The target is a colicin D immunity protein domain-containing protein from Campylobacteraceae, possibly a single domain of it.

Target sequence: MTYDELELEAYLLEILEEYKNFDNMDDEELYELMSNVASYMDDDYEEAYEYVTQFGPIDKKRILALDLPR

Its binding site is mostly helical, mixing hydrophobic and acidic side chains. An 86-residue minibinder meets it with two helices and their connecting loop.

Starting binder: PRWREEMATLERFIAVLQRSPNVPRRSFRRGQRLLAHDRRLLVELRAEEAAGRASRDLREHIRATASAIDALERVLDRIERDYRAR

Computed backbone of the complex, before any changes:
Amino acid sequence: MTYDELELEAYLLEILEEYKNFDNMDDEELYELMSNVASYMDDDYEEAYEYVTQFGPIDKKRILALDLPR
Amino acid sequence: PRWREEMATLERFIAVLQRSPNVPRRSFRRGQRLLAHDRRLLVELRAEEAAGRASRDLREHIRATASAIDALERVLDRIERDYRAR
Repeated sequence: MTYDELELEAYLLEILEEYKNFDNMDDEELYELMSNVASYMDDDYEEAYEYVTQFGPIDKKRILALDLPR
Repeated sequence: PRWREEMATLERFIAVLQRSPNVPRRSFRRGQRLLAHDRRLLVELRAEEAAGRASRDLREHIRATASAIDALERVLDRIERDYRAR
């Protein structure tokens, strides 16, 4: 078991505690969320999206509109 | 020591479970795996103490691990009861 995975799980649960769902986050907040998660995944934003959506849905078109790094 | 950072992360996770009314099942299962891991860790730490390698740092690690196990057991029991009540 890795503590990086645990940090990420705790982070996601804290986000959901605050916002209830990802639709309540504004674009800057969602960009930061995606960036933070991707930093655990060698900056792989596709993997980050797949991980984050295990906690709740996010419209793919919204993610594309954020223009996240490649 | 690295274990202090790891324990802080574990405590953060436990705290969020304690205050979360709707814990996803993935997070409950994560908690169960952590409990099993920490139980094994506690056995290993106590073996080090018994082998004569006791120190203040080791005793603190043992106390923190035992405390986390206790907190995990209670919060996971509550979450499981919440699932059954639905």

Each mutant is compared with the parent, the best design so far. Swaps are always in the binder. All structures and binding effects here are computed predictions, not experimental findings.

## Mutant 1

Does Arg12His bind the target less well than the parent?

Result: No, it is predicted to bind about as well. In the first helix, Arg12 touches target Ala10 and forms a salt bridge with target Glu14. Histidine keeps only Glu14, through packing and a hydrogen bond that may compensate. The parent stays.

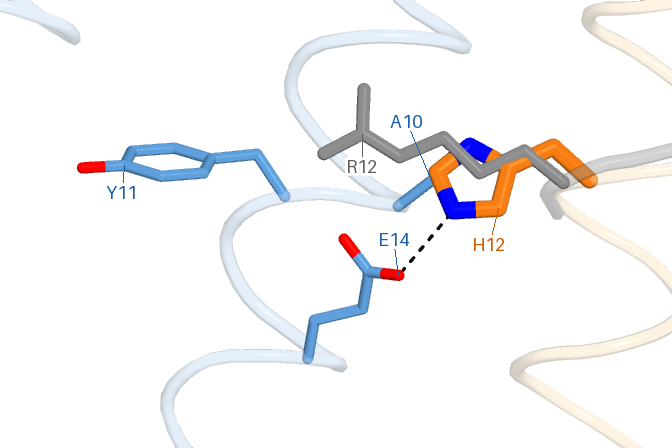
Arg12His near target Ala10, Tyr11 and Glu14, with the old side chain gray, the new orange and target residues blue. Only one of the repeated predictions is pictured each time, with dashes for its possible hydrogen bonds; a bond that most other predictions lack is treated as absent in the text.

## Mutant 2

Does Val16Ile/His37Asp favour or disfavour binding?

Result: It disfavours predicted binding. Val16, in the first helix, rests against target Leu13 and Glu14; His37, in the second, meets target Met1. The mutant cannot be placed reliably, and neither swap can be blamed alone.

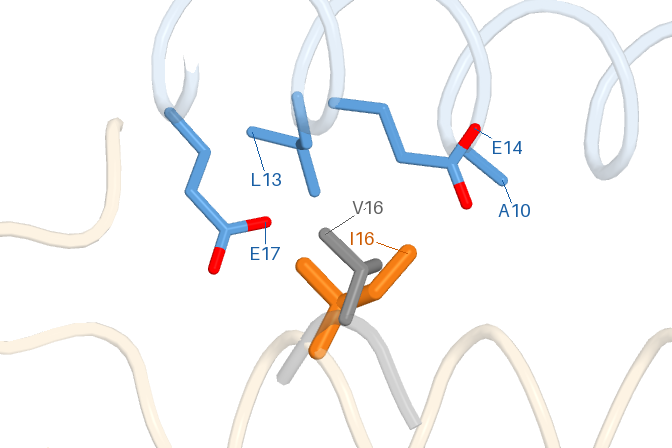
Val16Ile near target Ala10, Leu13, Glu14 and Glu17.

## Mutant 3

Any binding penalty from Ser27Met?

Result: Yes, a large predicted penalty. Ser27, in the second helix, hydrogen-bonds to target Glu9 and touches target Leu13. Methionine lacks the hydroxyl and may be too long, though no dependable structure confirms this.

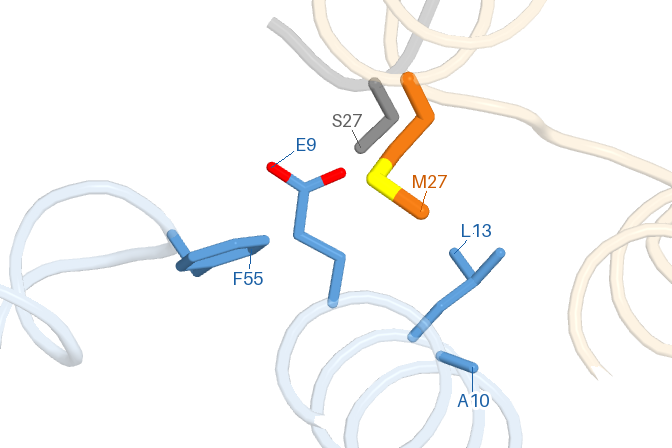
Ser27Met near target Glu9, Ala10, Leu13 and Phe55.

## Mutant 4

Will the target be bound less tightly after Glu6Arg?

Result: Yes, less tightly, by prediction. Glu6, early in the first helix, lies against target Tyr3. Arginine reverses the charge, but the mutant's placement is uncertain and the cause remains unclear.

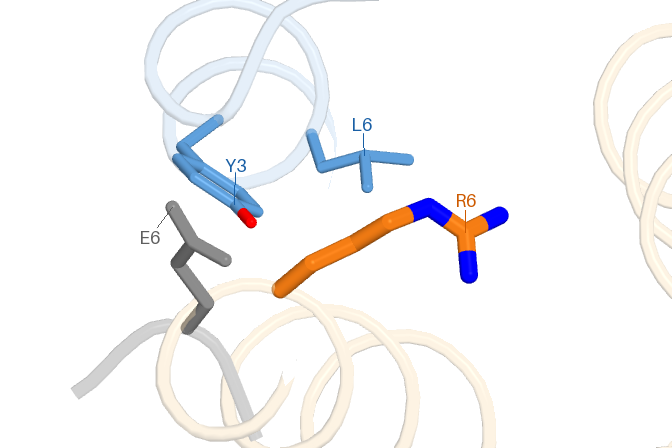
Glu6Arg near target Tyr3 and Leu6.

## Mutant 5

Does Arg30Leu weaken or strengthen the binder's grip?

Result: It greatly strengthens the modelled grip and is carried forward. Arg30, in the second helix, pairs with target Glu5 and touches target Leu6 and Glu9. Leucine contacts all three plus target Met1, while binder Arg33 takes over the salt bridge. A hydrophobic side chain probably suits this methionine and leucine patch better.

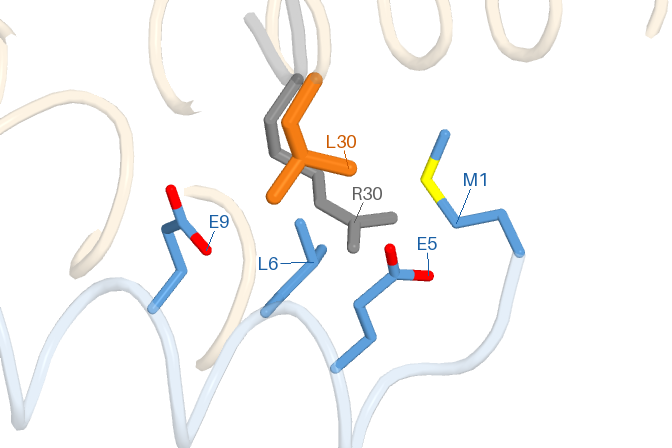
Arg30Leu near target Met1, Glu5, Leu6 and Glu9.

## Mutant 6

Does Ser20Leu bind less well than the parent?

Result: No, it is predicted to bind far better and becomes the parent. Ser20, in the loop, has no lasting target contact, whereas leucine reaches target Leu13 and Glu17. The added nonpolar packing appears to outweigh losses elsewhere, including binder Arg19's salt bridge to target Glu14.

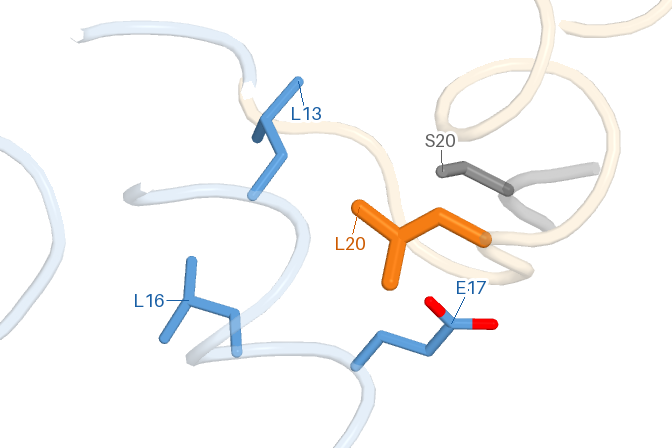
Ser20Leu near target Leu13, Leu16 and Glu17.

## Mutant 7

Is binding favoured or disfavoured by Phe13Ile?

Result: Predicted binding is disfavoured. From the first helix, Phe13 spans target Leu6, Glu9, Ala10 and Leu13. The smaller isoleucine misses Leu13, and neighbouring binder residues lose packing too. New polar contacts to target Glu7 apparently cannot make up for the ring.

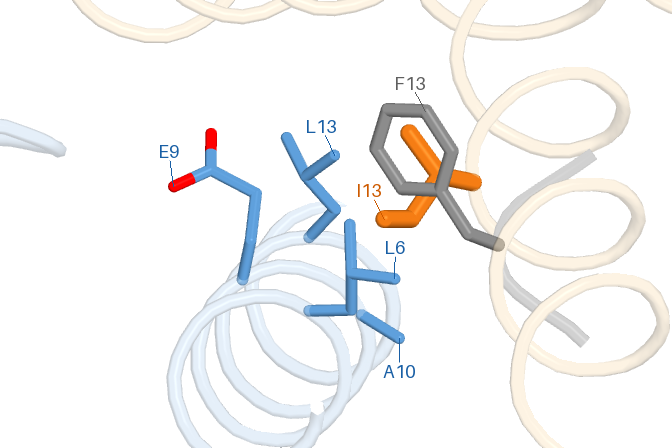
Phe13Ile near target Leu6, Glu9, Ala10 and Leu13.

## Mutant 8

Is there a binding penalty from Val16Arg/Arg19Gly?

Result: Yes, a heavy computed penalty. The swaps remove the valine lying against target Leu13 and Glu14 and the arginine paired with target Glu17. Glycine may also loosen the first helix. No reliable complex emerges, and the two effects cannot be separated.

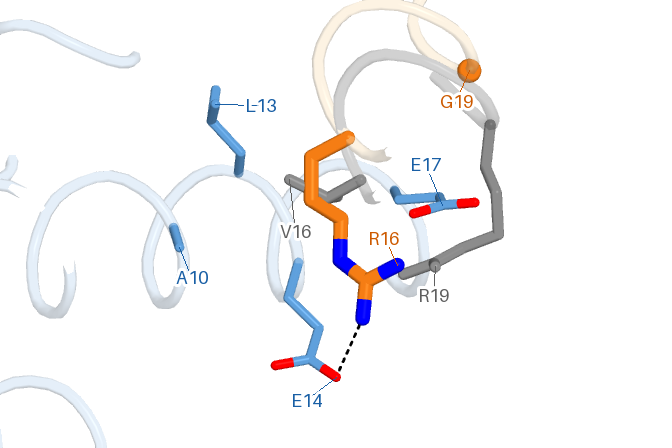
Val16Arg/Arg19Gly near target Ala10, Leu13, Glu14 and Glu17.

## Mutant 9

Will Arg12His make the current parent bind less tightly?

Result: Yes, weaker binding is expected. Histidine again trades the salt bridge with target Glu14 for a hydrogen bond, but now packs against neither Glu14 nor target Ala10. That may explain why a previously neutral swap carries a cost here.

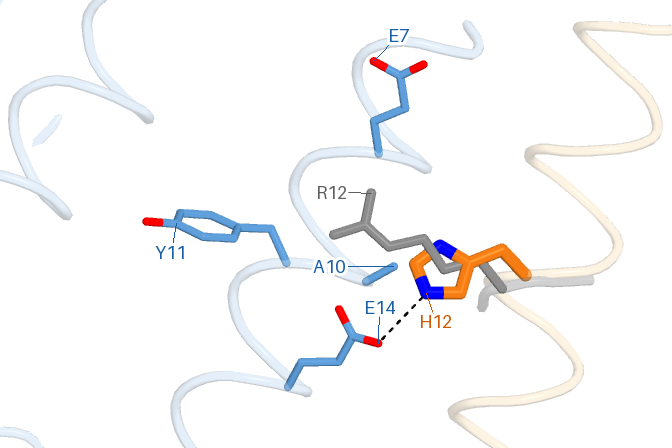
Arg12His near target Glu7, Ala10, Tyr11 and Glu14.

## Mutant 10

Does Pro24Val loosen or tighten the grip?

Result: Neither; the predicted grip is essentially unchanged. This loop position shifts from target Leu13 to target Phe55, plausibly an even exchange of hydrophobic contacts. The parent keeps proline.

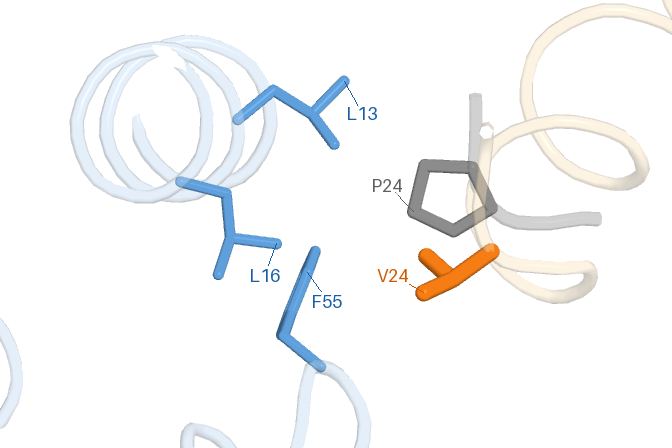
Pro24Val near target Leu13, Leu16 and Phe55.

## Mutant 11

Does Arg12His/Leu34Ala bind less well than the parent?

Result: No, it is predicted to bind better, and both swaps are kept. His12 touches and hydrogen-bonds to target Glu14, and binder Arg19 regains its salt bridge there. In the second helix, Ala34 retains leucine's contacts with target Met1 and Leu6. Since Arg12His alone hurts this parent, the gain points to Leu34Ala, at least alongside histidine. The smaller side chain may ease the fit, though the contacts do not establish this.

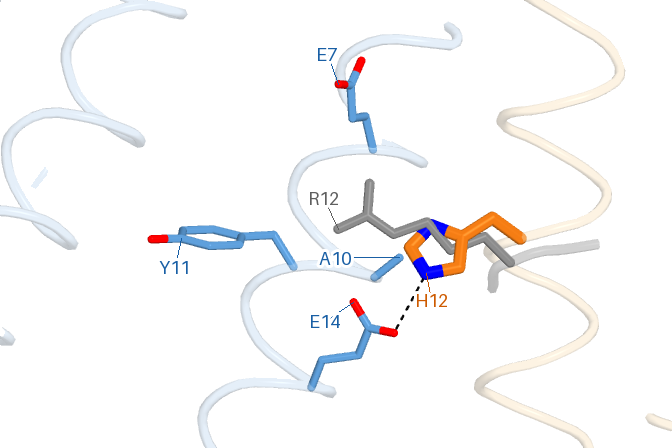
Arg12His near target Glu7, Ala10, Tyr11 and Glu14.

## Mutant 12

Does Val16His favour or disfavour binding?

Result: It strongly disfavours modelled binding. Histidine keeps valine's partners, touches target Ala10 and hydrogen-bonds to target Glu17. However, binder His12 and Arg19 lose their polar links to target Glu14. A larger, polar ring seems to disrupt more than it adds.

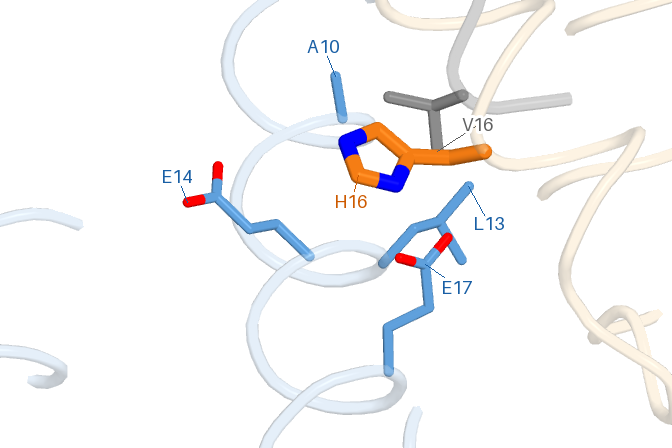
Val16His near target Ala10, Leu13, Glu14 and Glu17.

## Mutant 13

Any binding penalty from Glu11Arg?

Result: None is predicted, and no bonus either. Neither side chain steadily contacts the target from this first-helix position, which probably explains why charge reversal matters little. The parent stays.

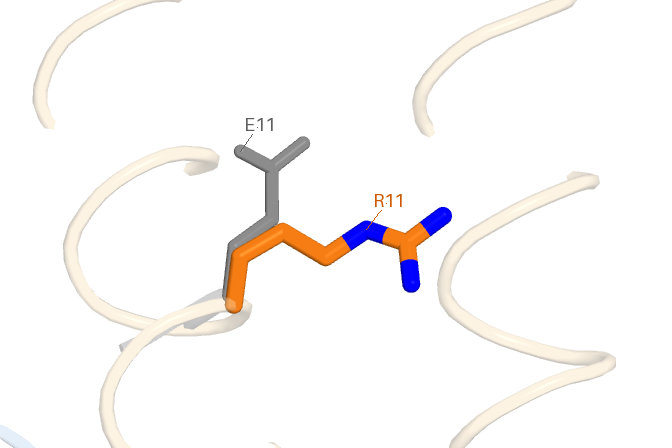
Glu11Arg, with no target residue close enough to draw.

## Mutant 14

Will the target be held less tightly after Ser27Ile?

Result: Yes, far less tightly in the model. Ser27 hydrogen-bonds to target Glu9, partly through backbone. Isoleucine loses these bonds and touches target Leu13 instead, while binder Leu10, Phe13 and Pro24 lose contacts. Together with Ser27Met, this suggests a need for something small and polar.

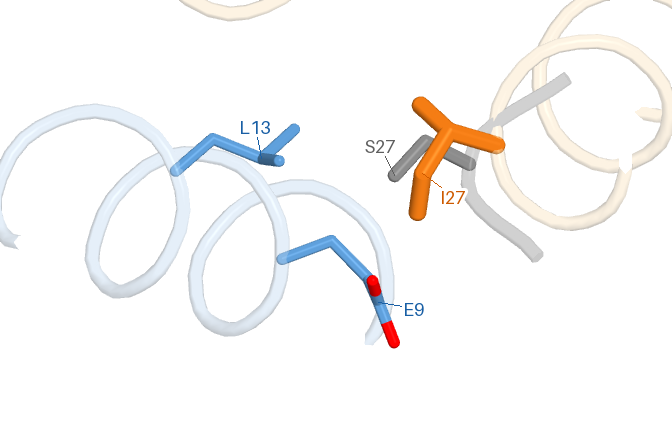
Ser27Ile near target Glu9 and Leu13.

## Mutant 15

Does Gln18Glu weaken or strengthen the grip?

Result: Neither; the computed grip is about the same. This first-helix position has no stable target partner before or after, so the added charge probably goes unfelt. The swap is not kept.

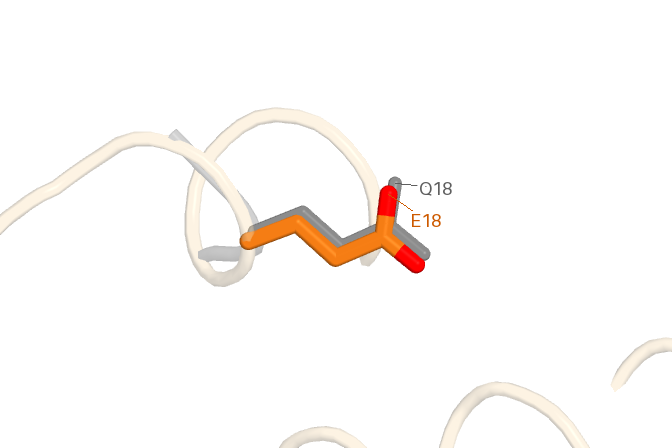
Gln18Glu, with no target residue near enough to show.

## Mutant 16

Does Glu6Val bind less well than the parent?

Result: Yes, it is predicted to bind less well. Valine still touches target Tyr3, while binder Ala34 loses target Leu6. Both replacements tried for Glu6 fare worse, but the contacts do not clearly say why.

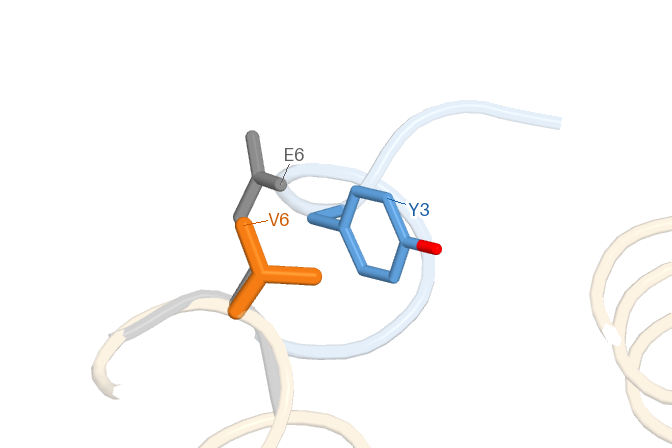
Glu6Val near target Tyr3.

## Mutant 17

Is binding favoured or disfavoured by Val16Phe/Leu20Tyr?

Result: Predicted binding is strongly disfavoured. Both rings keep their predecessors' partners among target Leu13, Glu14 and Glu17. Yet binder His12 loses its hydrogen bond, and binder Phe13 and Arg19 lose some packing. Crowding is plausible, though neither swap is tested alone.

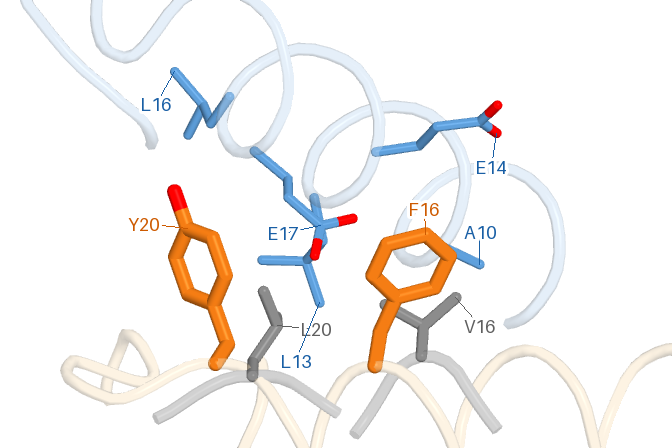
Val16Phe/Leu20Tyr near target Ala10, Leu13, Glu14, Leu16 and Glu17.

## What the target wants

The best design is mutant 11, which carries Arg12His/Ser20Leu/Arg30Leu/Leu34Ala and is predicted to bind far better than the start.

Final binder: PRWREEMATLEHFIAVLQRLPNVPRRSFRLGQRALAHDRRLLVELRAEEAAGRASRDLREHIRATASAIDALERVLDRIERDYRAR

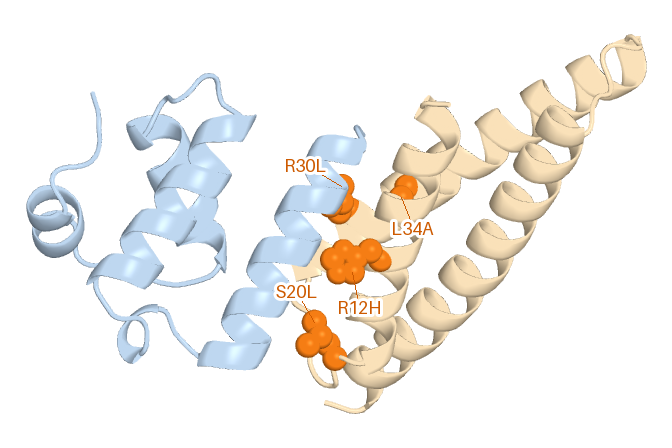
The final complex, with the target pale blue, the binder pale orange and side chains that differ from the start as orange spheres.

The predictions favour hydrophobic cover along the target's Leu6, Ala10 and Leu13. On the binder, that means leucines at 20 and 30, which give the largest gains, a broad phenylalanine at 13 and a compact valine at 16. Alanine is preferred to leucine at 34, at least alongside His12.

Around this core, the favoured design answers the target's glutamates with polar partners: binder Arg26 and Ser27 for Glu9, His12 and Arg19 for Glu14, Arg19 for Glu17, and Arg33 for Glu5. It also keeps binder Glu6 against target Tyr3.

The swaps tried at binder positions 11, 18 and 24 make little difference. The predictions argue against bulky hydrophobic residues at 27, larger side chains at 16 (though only histidine is tested alone), isoleucine at 13, and arginine or valine at 6.